# Editing a nanobody against a Sedimentibacter HEPN domain protein

A protein surface that mixes charged and nonpolar side chains sets a binder two tasks: covering the hydrophobic groups, and compensating any charges it cuts off from water. The helices and loops of the target, a HEPN domain-containing protein from Sedimentibacter, present such a mixture. All structures and binding effects described here are computed, and none is measured.

Target sequence: MATYLEIAENEYKFLIETLEIGDYANVAYKSQQASEKYLKHLVEIKGEPSKNVRELLHTHSLQSLYRYLKNTLDIEIELDISELSLLTSLYYDVRYPNINYFIPDKREAMLYIEITKEIRRKVLAIIEE

Starting nanobody (VHH) sequence: EVQLVESGGGTVQPGGSLRLSCEVSGTNFEPYFRGWDRQAPGKQRELVATILQSDLPAYADSVKGRFAISRDKDKNTVYLEMNNLKPEDTAVYYCDVRSQFSGSPRREQSWGQGTQVTVSS

Computed backbone of the complex, before any changes:
């Protein structure tokens, strides 16, 4: 069975290719998906099994995953809530018609990748400790 | 309305350095990211560097390792330090800011008037 980390790494490695072909909506979506899986991996390996954790593992909210890691598990990880909220919104806002729907430009896509890189770097650092 | 004042352009020899500044002003404006674009003669405007509210930067491949973006929160100013300049960096450099996070069709983007950078041998 693939781990959240393995799934996240597979999604992460294709971000640059997706950017290069100009599919910025998919860059945004995949950035959210990879980041979600990175954080879920920490929740799964560091958290205690419970109904609340099982429900948490169904979320797309990066900020909810982060708050559990930081506040409940006391894990030393510093991420920016505004950036996590931004990525979280991409799950819906680049895929479905709604009042917030938009098509990202290249600048936005590059920033989503950079946020994902930072999340990946910090998650991998904690796994190695 | 947002006002952007760019400065720091000029003429330098290849390998030289310049520091661009962009002072951002306007009532109740809080950009969520700030950046620099450039436009060379006969070329399309292109992204150079951008920085998030968290100070996380991103760079175009052509300037990575040579350019550094930063900001001073107290002065509401964005800087672009340009090192090891090449003739292909010759362009008008524009400060830009974006005042809302994505997910809104009302995202606003403002541009400065530009500052000329010329790298000549």

Numbering is sequential along each chain and follows no antibody scheme. Every edit is made in the binder, on the running best.

## The CDR3 loop and its CDR2 neighbours

The first candidate carries p.Gly103Ala in CDR3. The starting design has no reliable pose, so Gly103 has no assignable contacts. With this edit, predicted binding goes down. The pose remains unresolved, offering no explanation, and the edit is dropped.

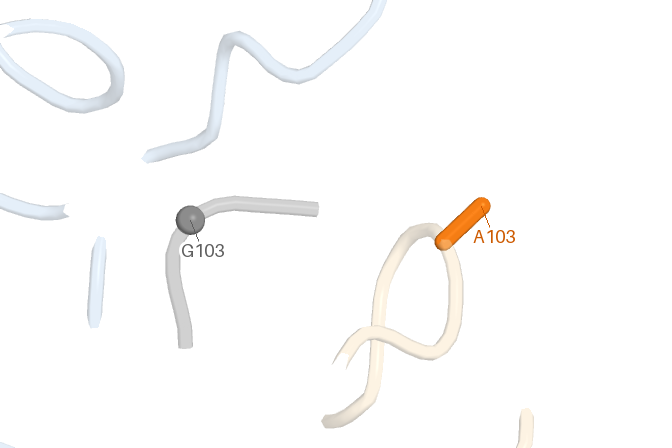
The p.Gly103Ala site, with no target residue near enough to draw; close-ups show old side chains in gray, new ones in orange and target residues in blue. The close-ups each come from a single predicted structure, whose polar contacts are dashed; the discussion ignores those that don't recur across predictions.

Next, p.Ser102Trp puts a large aromatic ring at an adjacent position, also without known contacts. Our model suggests that it has little effect on recognition of the target. The added bulk does not settle the pose, and the starting design stays.

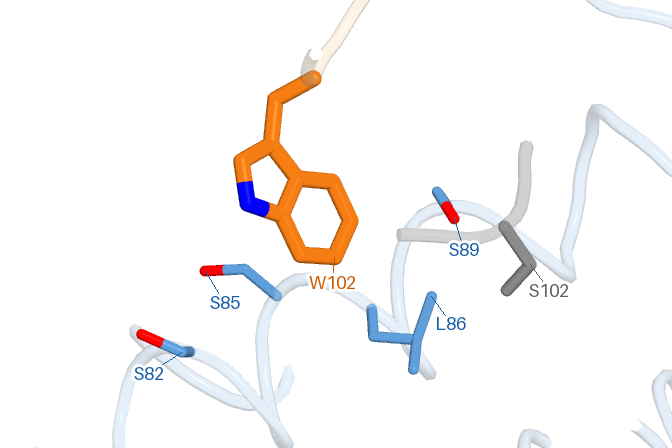
The p.Ser102Trp edit with target Ser82, Ser85, Leu86 and Ser89, the old binder superposed on the new pose.

The third candidate combines p.Thr50Ile and p.Leu56Phe in CDR2 with p.Arg98His and p.Pro105Ile in CDR3, all without established partners. The predicted binding call is a loss. With placement still uncertain, no cause can be assigned, and the set is discarded.

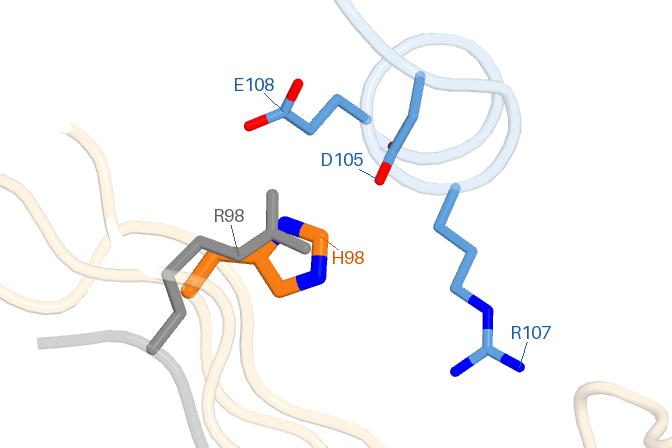
The p.Arg98His edit with target Asp105, Arg107 and Glu108.

Still on the unplaced starting design, the next candidate introduces p.Leu56Ile, p.Gln100Leu, p.Ser102Thr and p.Gln109Tyr. These increase predicted affinity, and the candidate becomes the running best. A pose now emerges: binder Ile56 rests against target Glu114 and Glu118, binder Leu100 meets target Leu86, and binder Tyr109 grazes target Asp105. Binder Thr102 has no stable partner. Two nonpolar footholds may be what positions the nanobody, since even glutamate offers methylene groups for packing, but no edit is isolated.

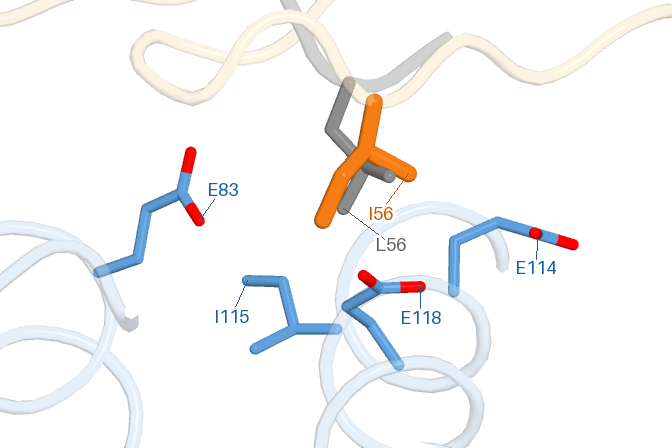
The p.Leu56Ile edit with target Glu83, Glu114, Ile115 and Glu118.

The fifth candidate carries p.Asp55Gly, p.Pro57Ala, p.Arg98Ser and p.Pro105Arg. Beforehand, binder Arg98 forms salt bridges with target Asp105 and Glu108, Pro57 brushes target Glu114, and Asp55 and Pro105 have no lasting contacts. As a result of these edits, predicted affinity is gained, and all four are kept. Ser98 leaves the interface, but the binder's Arg107 now bridges to target Asp105 and packs against Glu108. Binder Arg105 reaches target Asn100, while binder Ser54 loses a backbone hydrogen bond to target Glu83. One arginine apparently stands in for another, and removing Asp55 may ease repulsion from this acidic surface.

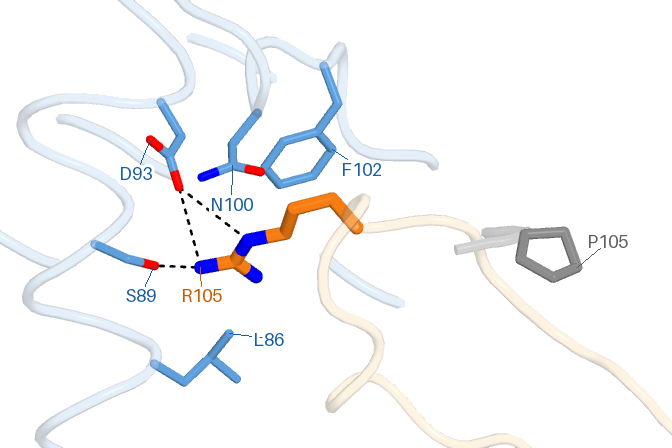
The p.Pro105Arg edit with target Leu86, Asp93, Asn100 and Phe102, the old binder superposed on the new pose.

The edit p.Gly103Ala now returns, in a binder whose Gly103 lightly touches target Asn100. If it is applied here, predicted binding stays about flat. Alanine makes the same faint contact, so its methyl group seems to find little to cover. Glycine is retained.

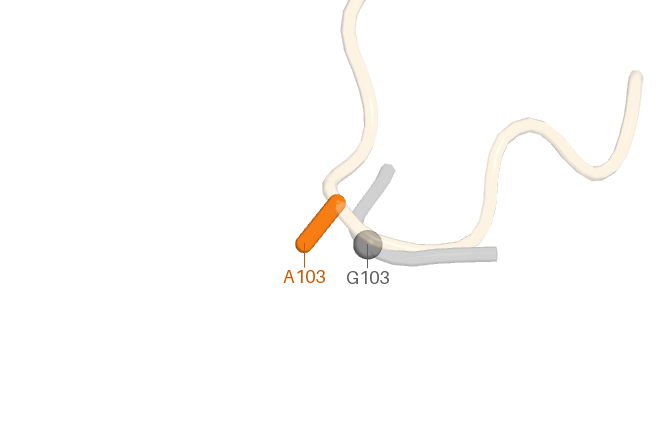
The p.Gly103Ala site, with no target residue within drawing range.

The single edit p.Ile56Gln replaces a side chain lying across target Glu114, Ile115 and Glu118. Our model suggests that it strongly hinders recognition, and it is rejected. Gln56 keeps only Glu114. Binder Leu100 also loses target Leu86 and binder Arg107 its bridge to target Asp105, while binder Leu52 and Ser54 pick up target Leu86 and Glu83, respectively. Despite the surrounding carboxylates, this spot probably suits a compact nonpolar group that reaches target Ile115 better than a polar amide.

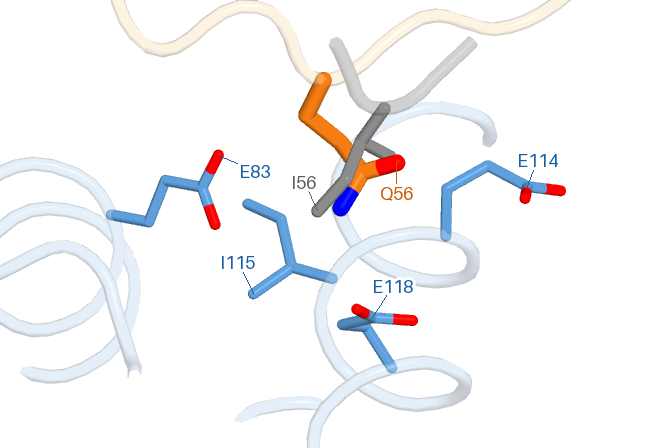
The p.Ile56Gln edit with target Glu83, Glu114, Ile115 and Glu118.

The eighth candidate has p.Ala58Gly, p.Phe101Trp, p.Arg105Met and p.Arg107Glu. In the running best, Ala58 contacts target Met110, Phe101 has no steady partner, Arg105 meets target Asn100, and Arg107 pairs with target Asp105 and Glu108. The predicted binding call is essentially no change, and the edits are not kept. The nanobody, however, docks differently. Binder Met105 lies on target Ile7 and Glu11, and binder Glu107 hydrogen-bonds to target Tyr4 and pairs with Lys40, close to the like-charged Glu36. Charge reversal may disfavor the earlier site, so the tie does not show that the binder's Arg107 is dispensable there.

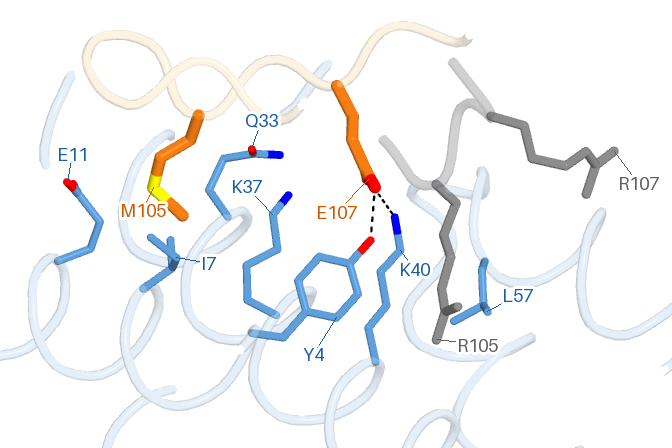
The p.Arg107Glu and p.Arg105Met edits with target Tyr4, Ile7, Glu11 and Lys40, the old binder superposed on the new pose.

## CDR1 and the surface around target Leu111

The next candidate combines p.Phe33Leu, p.Tyr59Ile, p.Asp96Ala and p.Tyr109Lys. Binder Phe33 packs against the target's Arg107 and Leu111, and binder Asp96 pairs with that same arginine. Binder Tyr59 skims target Met110, and Tyr109 hydrogen-bonds to target Asp105. Introducing the set leaves predicted affinity roughly unchanged, so the running best stands. Leu33 and Ile59 preserve the old contacts, while Ala96 loses the salt bridge. Lys109 takes over the bridge to target Asp105 from binder Arg107, but sits near the target's positive Arg107. Gains and losses may cancel.

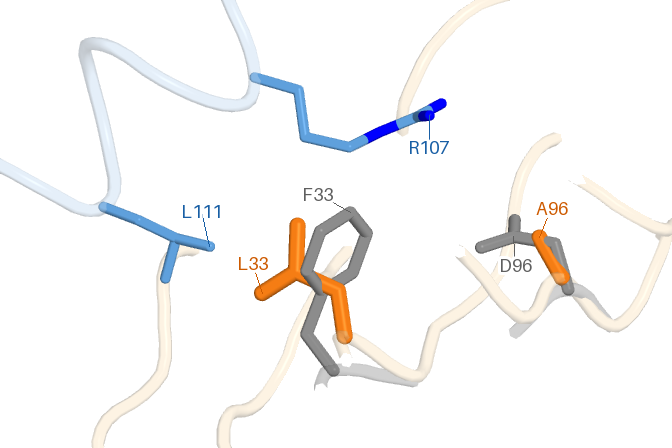
The p.Phe33Leu and p.Asp96Ala edits with target Arg107 and Leu111.

Alone, p.Phe33Val shrinks the same side chain, which rests on target Arg107 and Leu111. As a result, much predicted affinity is gained, and this becomes the running best. Val33 only grazes target Leu111, but the pose shifts: binder Leu100 gains target Ser82 and Glu83, and binder Thr102 gains target Leu86. Binder Arg107 loses its bridges to target Asp105 and Glu108. A plausible reading is that phenylalanine holds the surfaces apart and valine lets CDR3 settle. Leucine may still be too long, although it is tested only alongside other edits.

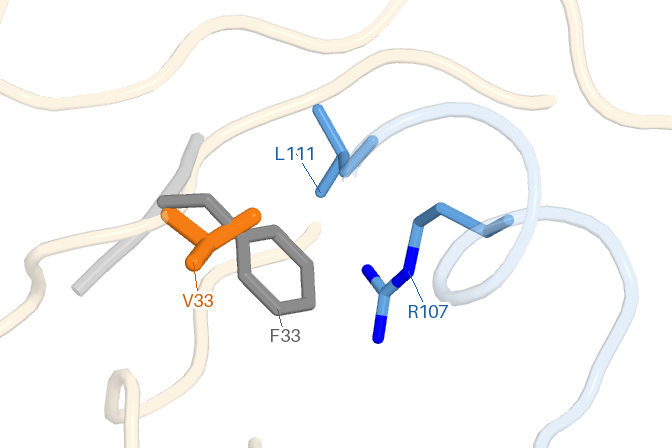
The p.Phe33Val edit with target Arg107 and Leu111.

The eleventh candidate carries p.Tyr32Phe, p.Thr50Gly, p.Ala57Ser and p.Thr102Ile. Binder Tyr32 hydrogen-bonds to target Asp80 and Glu83 and packs against Ser82 and Glu83. Binder Thr50 contacts target Arg107 and Leu111, Ala57 brushes target Glu114, and Thr102 meets target Leu86 and Phe102. If these edits are applied, predicted binding goes down, and they are dropped. Phe32 lacks the hydrogen bonds, Gly50 makes only faint contact, and Ile102 disengages. Binder Leu100 also leaves target Ser82 and Glu83. New packing by binder Val33 and Ser54 apparently fails to compensate, though no single cause stands out.

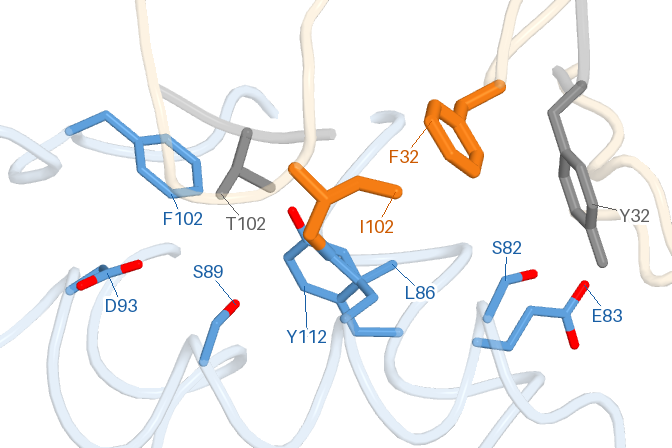
The p.Thr102Ile and p.Tyr32Phe edits with target Ser82, Glu83, Leu86 and Phe102.

The edit p.Thr50Ala changes only the threonine resting on target Arg107 and Leu111. Our model suggests that it hinders recognition, so threonine stays. Ala50 keeps both partners, and binder Val33 and Ala58 close in on target Leu111. Binder Leu100, however, again leaves target Ser82 and Glu83, and now meets Glu108. Threonine may act as a spacer that sets how CDR3 lands, consistent with the similar change in the glycine-bearing candidate.

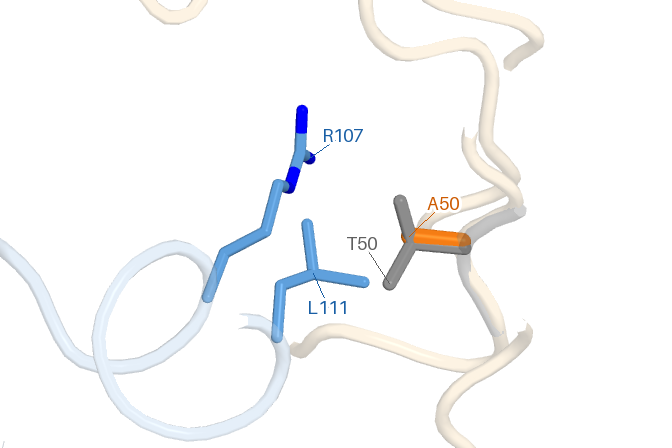
The p.Thr50Ala edit with target Arg107 and Leu111.

Next come p.Tyr32Val, p.Arg34Leu and, again, p.Gly103Ala. Tyr32 holds its hydrogen bonds to target Asp80 and Glu83, Arg34 has no persistent contact, and Gly103 grazes target Phe102. The predicted binding call is a gain, and all three are carried forward. Neither Val32 nor Leu34 engages the target, and Ala103 merely brushes target Asn100. In a shifted pose, binder Phe101 gains target Ser82 and binder Tyr109 gains target Arg107, while binder Thr50 loses that arginine and Thr102 loses target Leu86. Binder Arg106 is also no longer near the target's Arg107. Reseating and reduced repulsion may explain the result; the tyrosine's hydrogen bonds appear expendable in this combination.

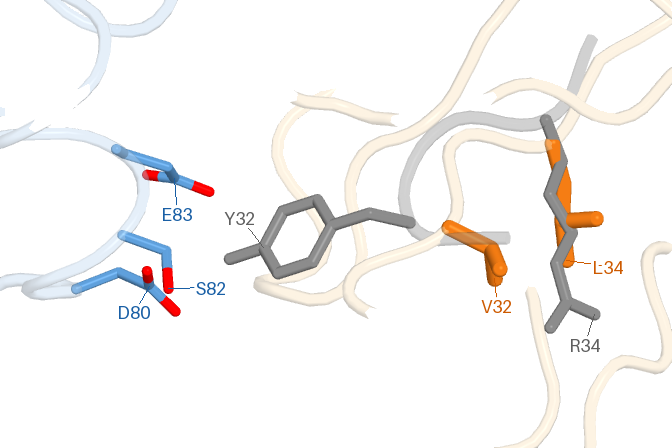
The p.Tyr32Val and p.Arg34Leu edits with target Asp80, Ser82 and Glu83.

## CDR2 between target Glu83 and Ile115

The fourteenth candidate combines p.Leu52Ile, p.Ser54Lys, p.Ala57His and p.Arg107Tyr. Binder Leu52 contacts target Glu83, Leu111 and Ile115, Ser54 hydrogen-bonds to target Glu83, and Ala57 skims target Glu114. Binder Arg107 again pairs with target Asp105 and Glu108, and hydrogen-bonds to the backbone of target Ile103. Introducing these edits greatly decreases predicted affinity, and they are rejected. No dependable pose remains. Tyrosine cannot replace arginine's salt bridges, and the other edits may disturb CDR2's fit, but their contributions cannot be separated.

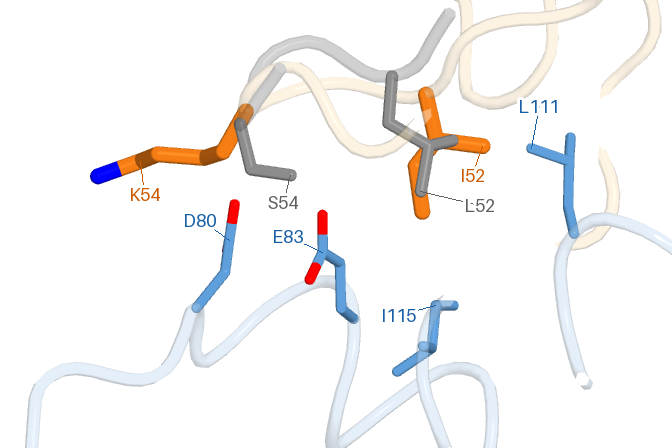
The p.Leu52Ile and p.Ser54Lys edits with target Asp80, Glu83, Leu111 and Ile115.

Another candidate joins p.Ser54Lys with p.Ile56Tyr, p.Ala57Lys and p.Asp96Glu. Binder Ser54 and Ala57 have the contacts just described, Ile56 spans target Glu114, Ile115 and Glu118, and Asp96 pairs with target Arg107. As a result of these edits, much predicted affinity is lost, and none is kept. The pose again becomes uncertain. Every replacement is larger, so crowding may outweigh any attraction between the lysines and the target's acids. Lys54 appears in both of these candidates, making it suspect without isolating it.

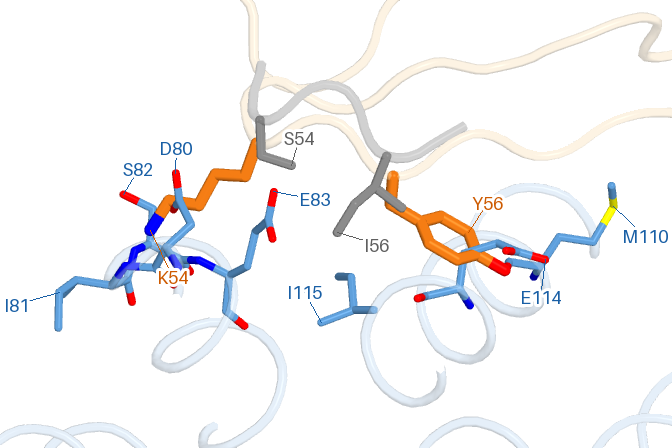
The p.Ile56Tyr and p.Ser54Lys edits with target Asp80, Glu83, Glu114 and Ile115, the variant superposed on the earlier pose.

The sixteenth candidate carries p.Leu52Met, p.Phe101Tyr, p.Ser104Glu and p.Tyr109Glu. Binder Leu52 contacts target Glu83, Leu111 and Ile115, Phe101 covers target Ser82 and Leu86, and Ser104 grazes target Phe102. Binder Tyr109 hydrogen-bonds to target Asp105 and leans on target Arg107. If the set is applied, predicted binding goes down, and the running best stands. The pose shifts, and although Met52 keeps leucine's partners, Tyr101 only brushes target Ser82 and neither glutamate engages. Binder Leu100 trades target Ser82 for Glu108, and binder Thr102 gains a hydrogen bond to target Asp93. Weaker CDR3 packing and added negative charge near target acids are plausible causes.

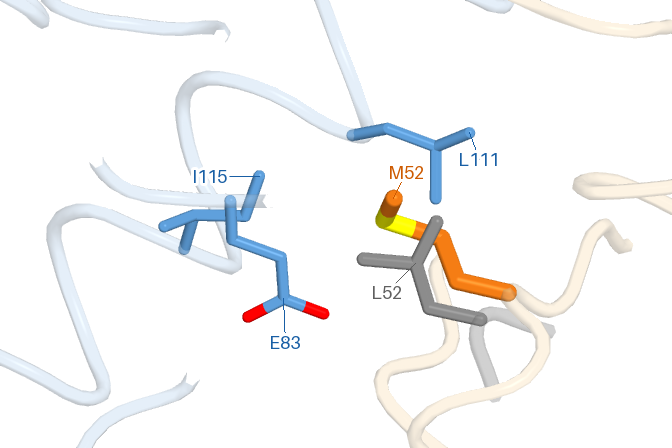
The p.Leu52Met edit with target Glu83, Leu111 and Ile115.

## The interface as a whole

The best design overall is the thirteenth candidate, which has a confidently modelled interface and far better predicted binding than the start. It carries p.Tyr32Val, p.Phe33Val, p.Arg34Leu, p.Asp55Gly, p.Leu56Ile, p.Pro57Ala, p.Arg98Ser, p.Gln100Leu, p.Ser102Thr, p.Gly103Ala, p.Pro105Arg and p.Gln109Tyr.

Final sequence: EVQLVESGGGTVQPGGSLRLSCEVSGTNFEPVVLGWDRQAPGKQRELVATILQSGIAAYADSVKGRFAISRDKDKNTVYLEMNNLKPEDTAVYYCDVSSLFTASRRREYSWGQGTQVTVSS

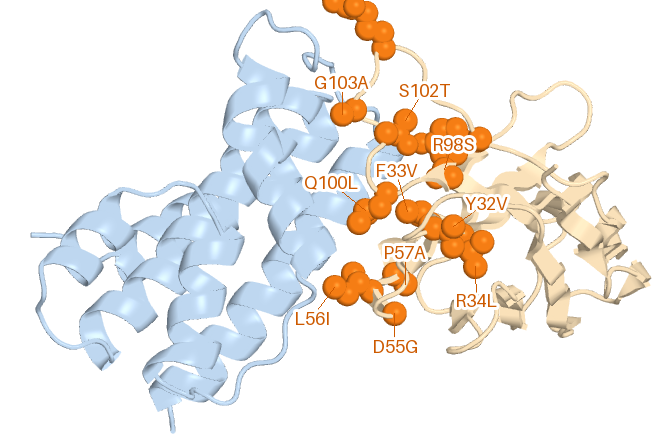
The final complex, with the target in pale blue, the binder in pale orange and side chains that differ from the start as orange spheres.

The predictions favor a close nonpolar fit along the target's helices. Single edits give the clearest support: isoleucine at binder position 56 against target Glu114, Ile115 and Glu118, threonine at 50 against target Leu111, and a small valine at 33. Binder Leu52 also covers target Leu111 and Ile115, Leu100 and Phe101 cover target Ser82 and Leu86, and Ala58 and framework Leu47 meet target Met110.

Around this packing, the predicted interface has specific polar pairs, none tested by a single edit. The binder's Arg107 engages target Asp105 and Glu108, while binder Asp96 and framework Asp37 engage the target's Arg107. Binder Ser54 and Tyr109 hydrogen-bond to target Glu83 and Asp105, respectively.

The predictions disfavor a polar amide at binder position 56, a bulky ring at 33 and a side chain smaller than threonine at 50. More tentatively, they argue against enlarging CDR2 positions 54 to 57, removing the binder's Arg107 or adding acids to CDR3.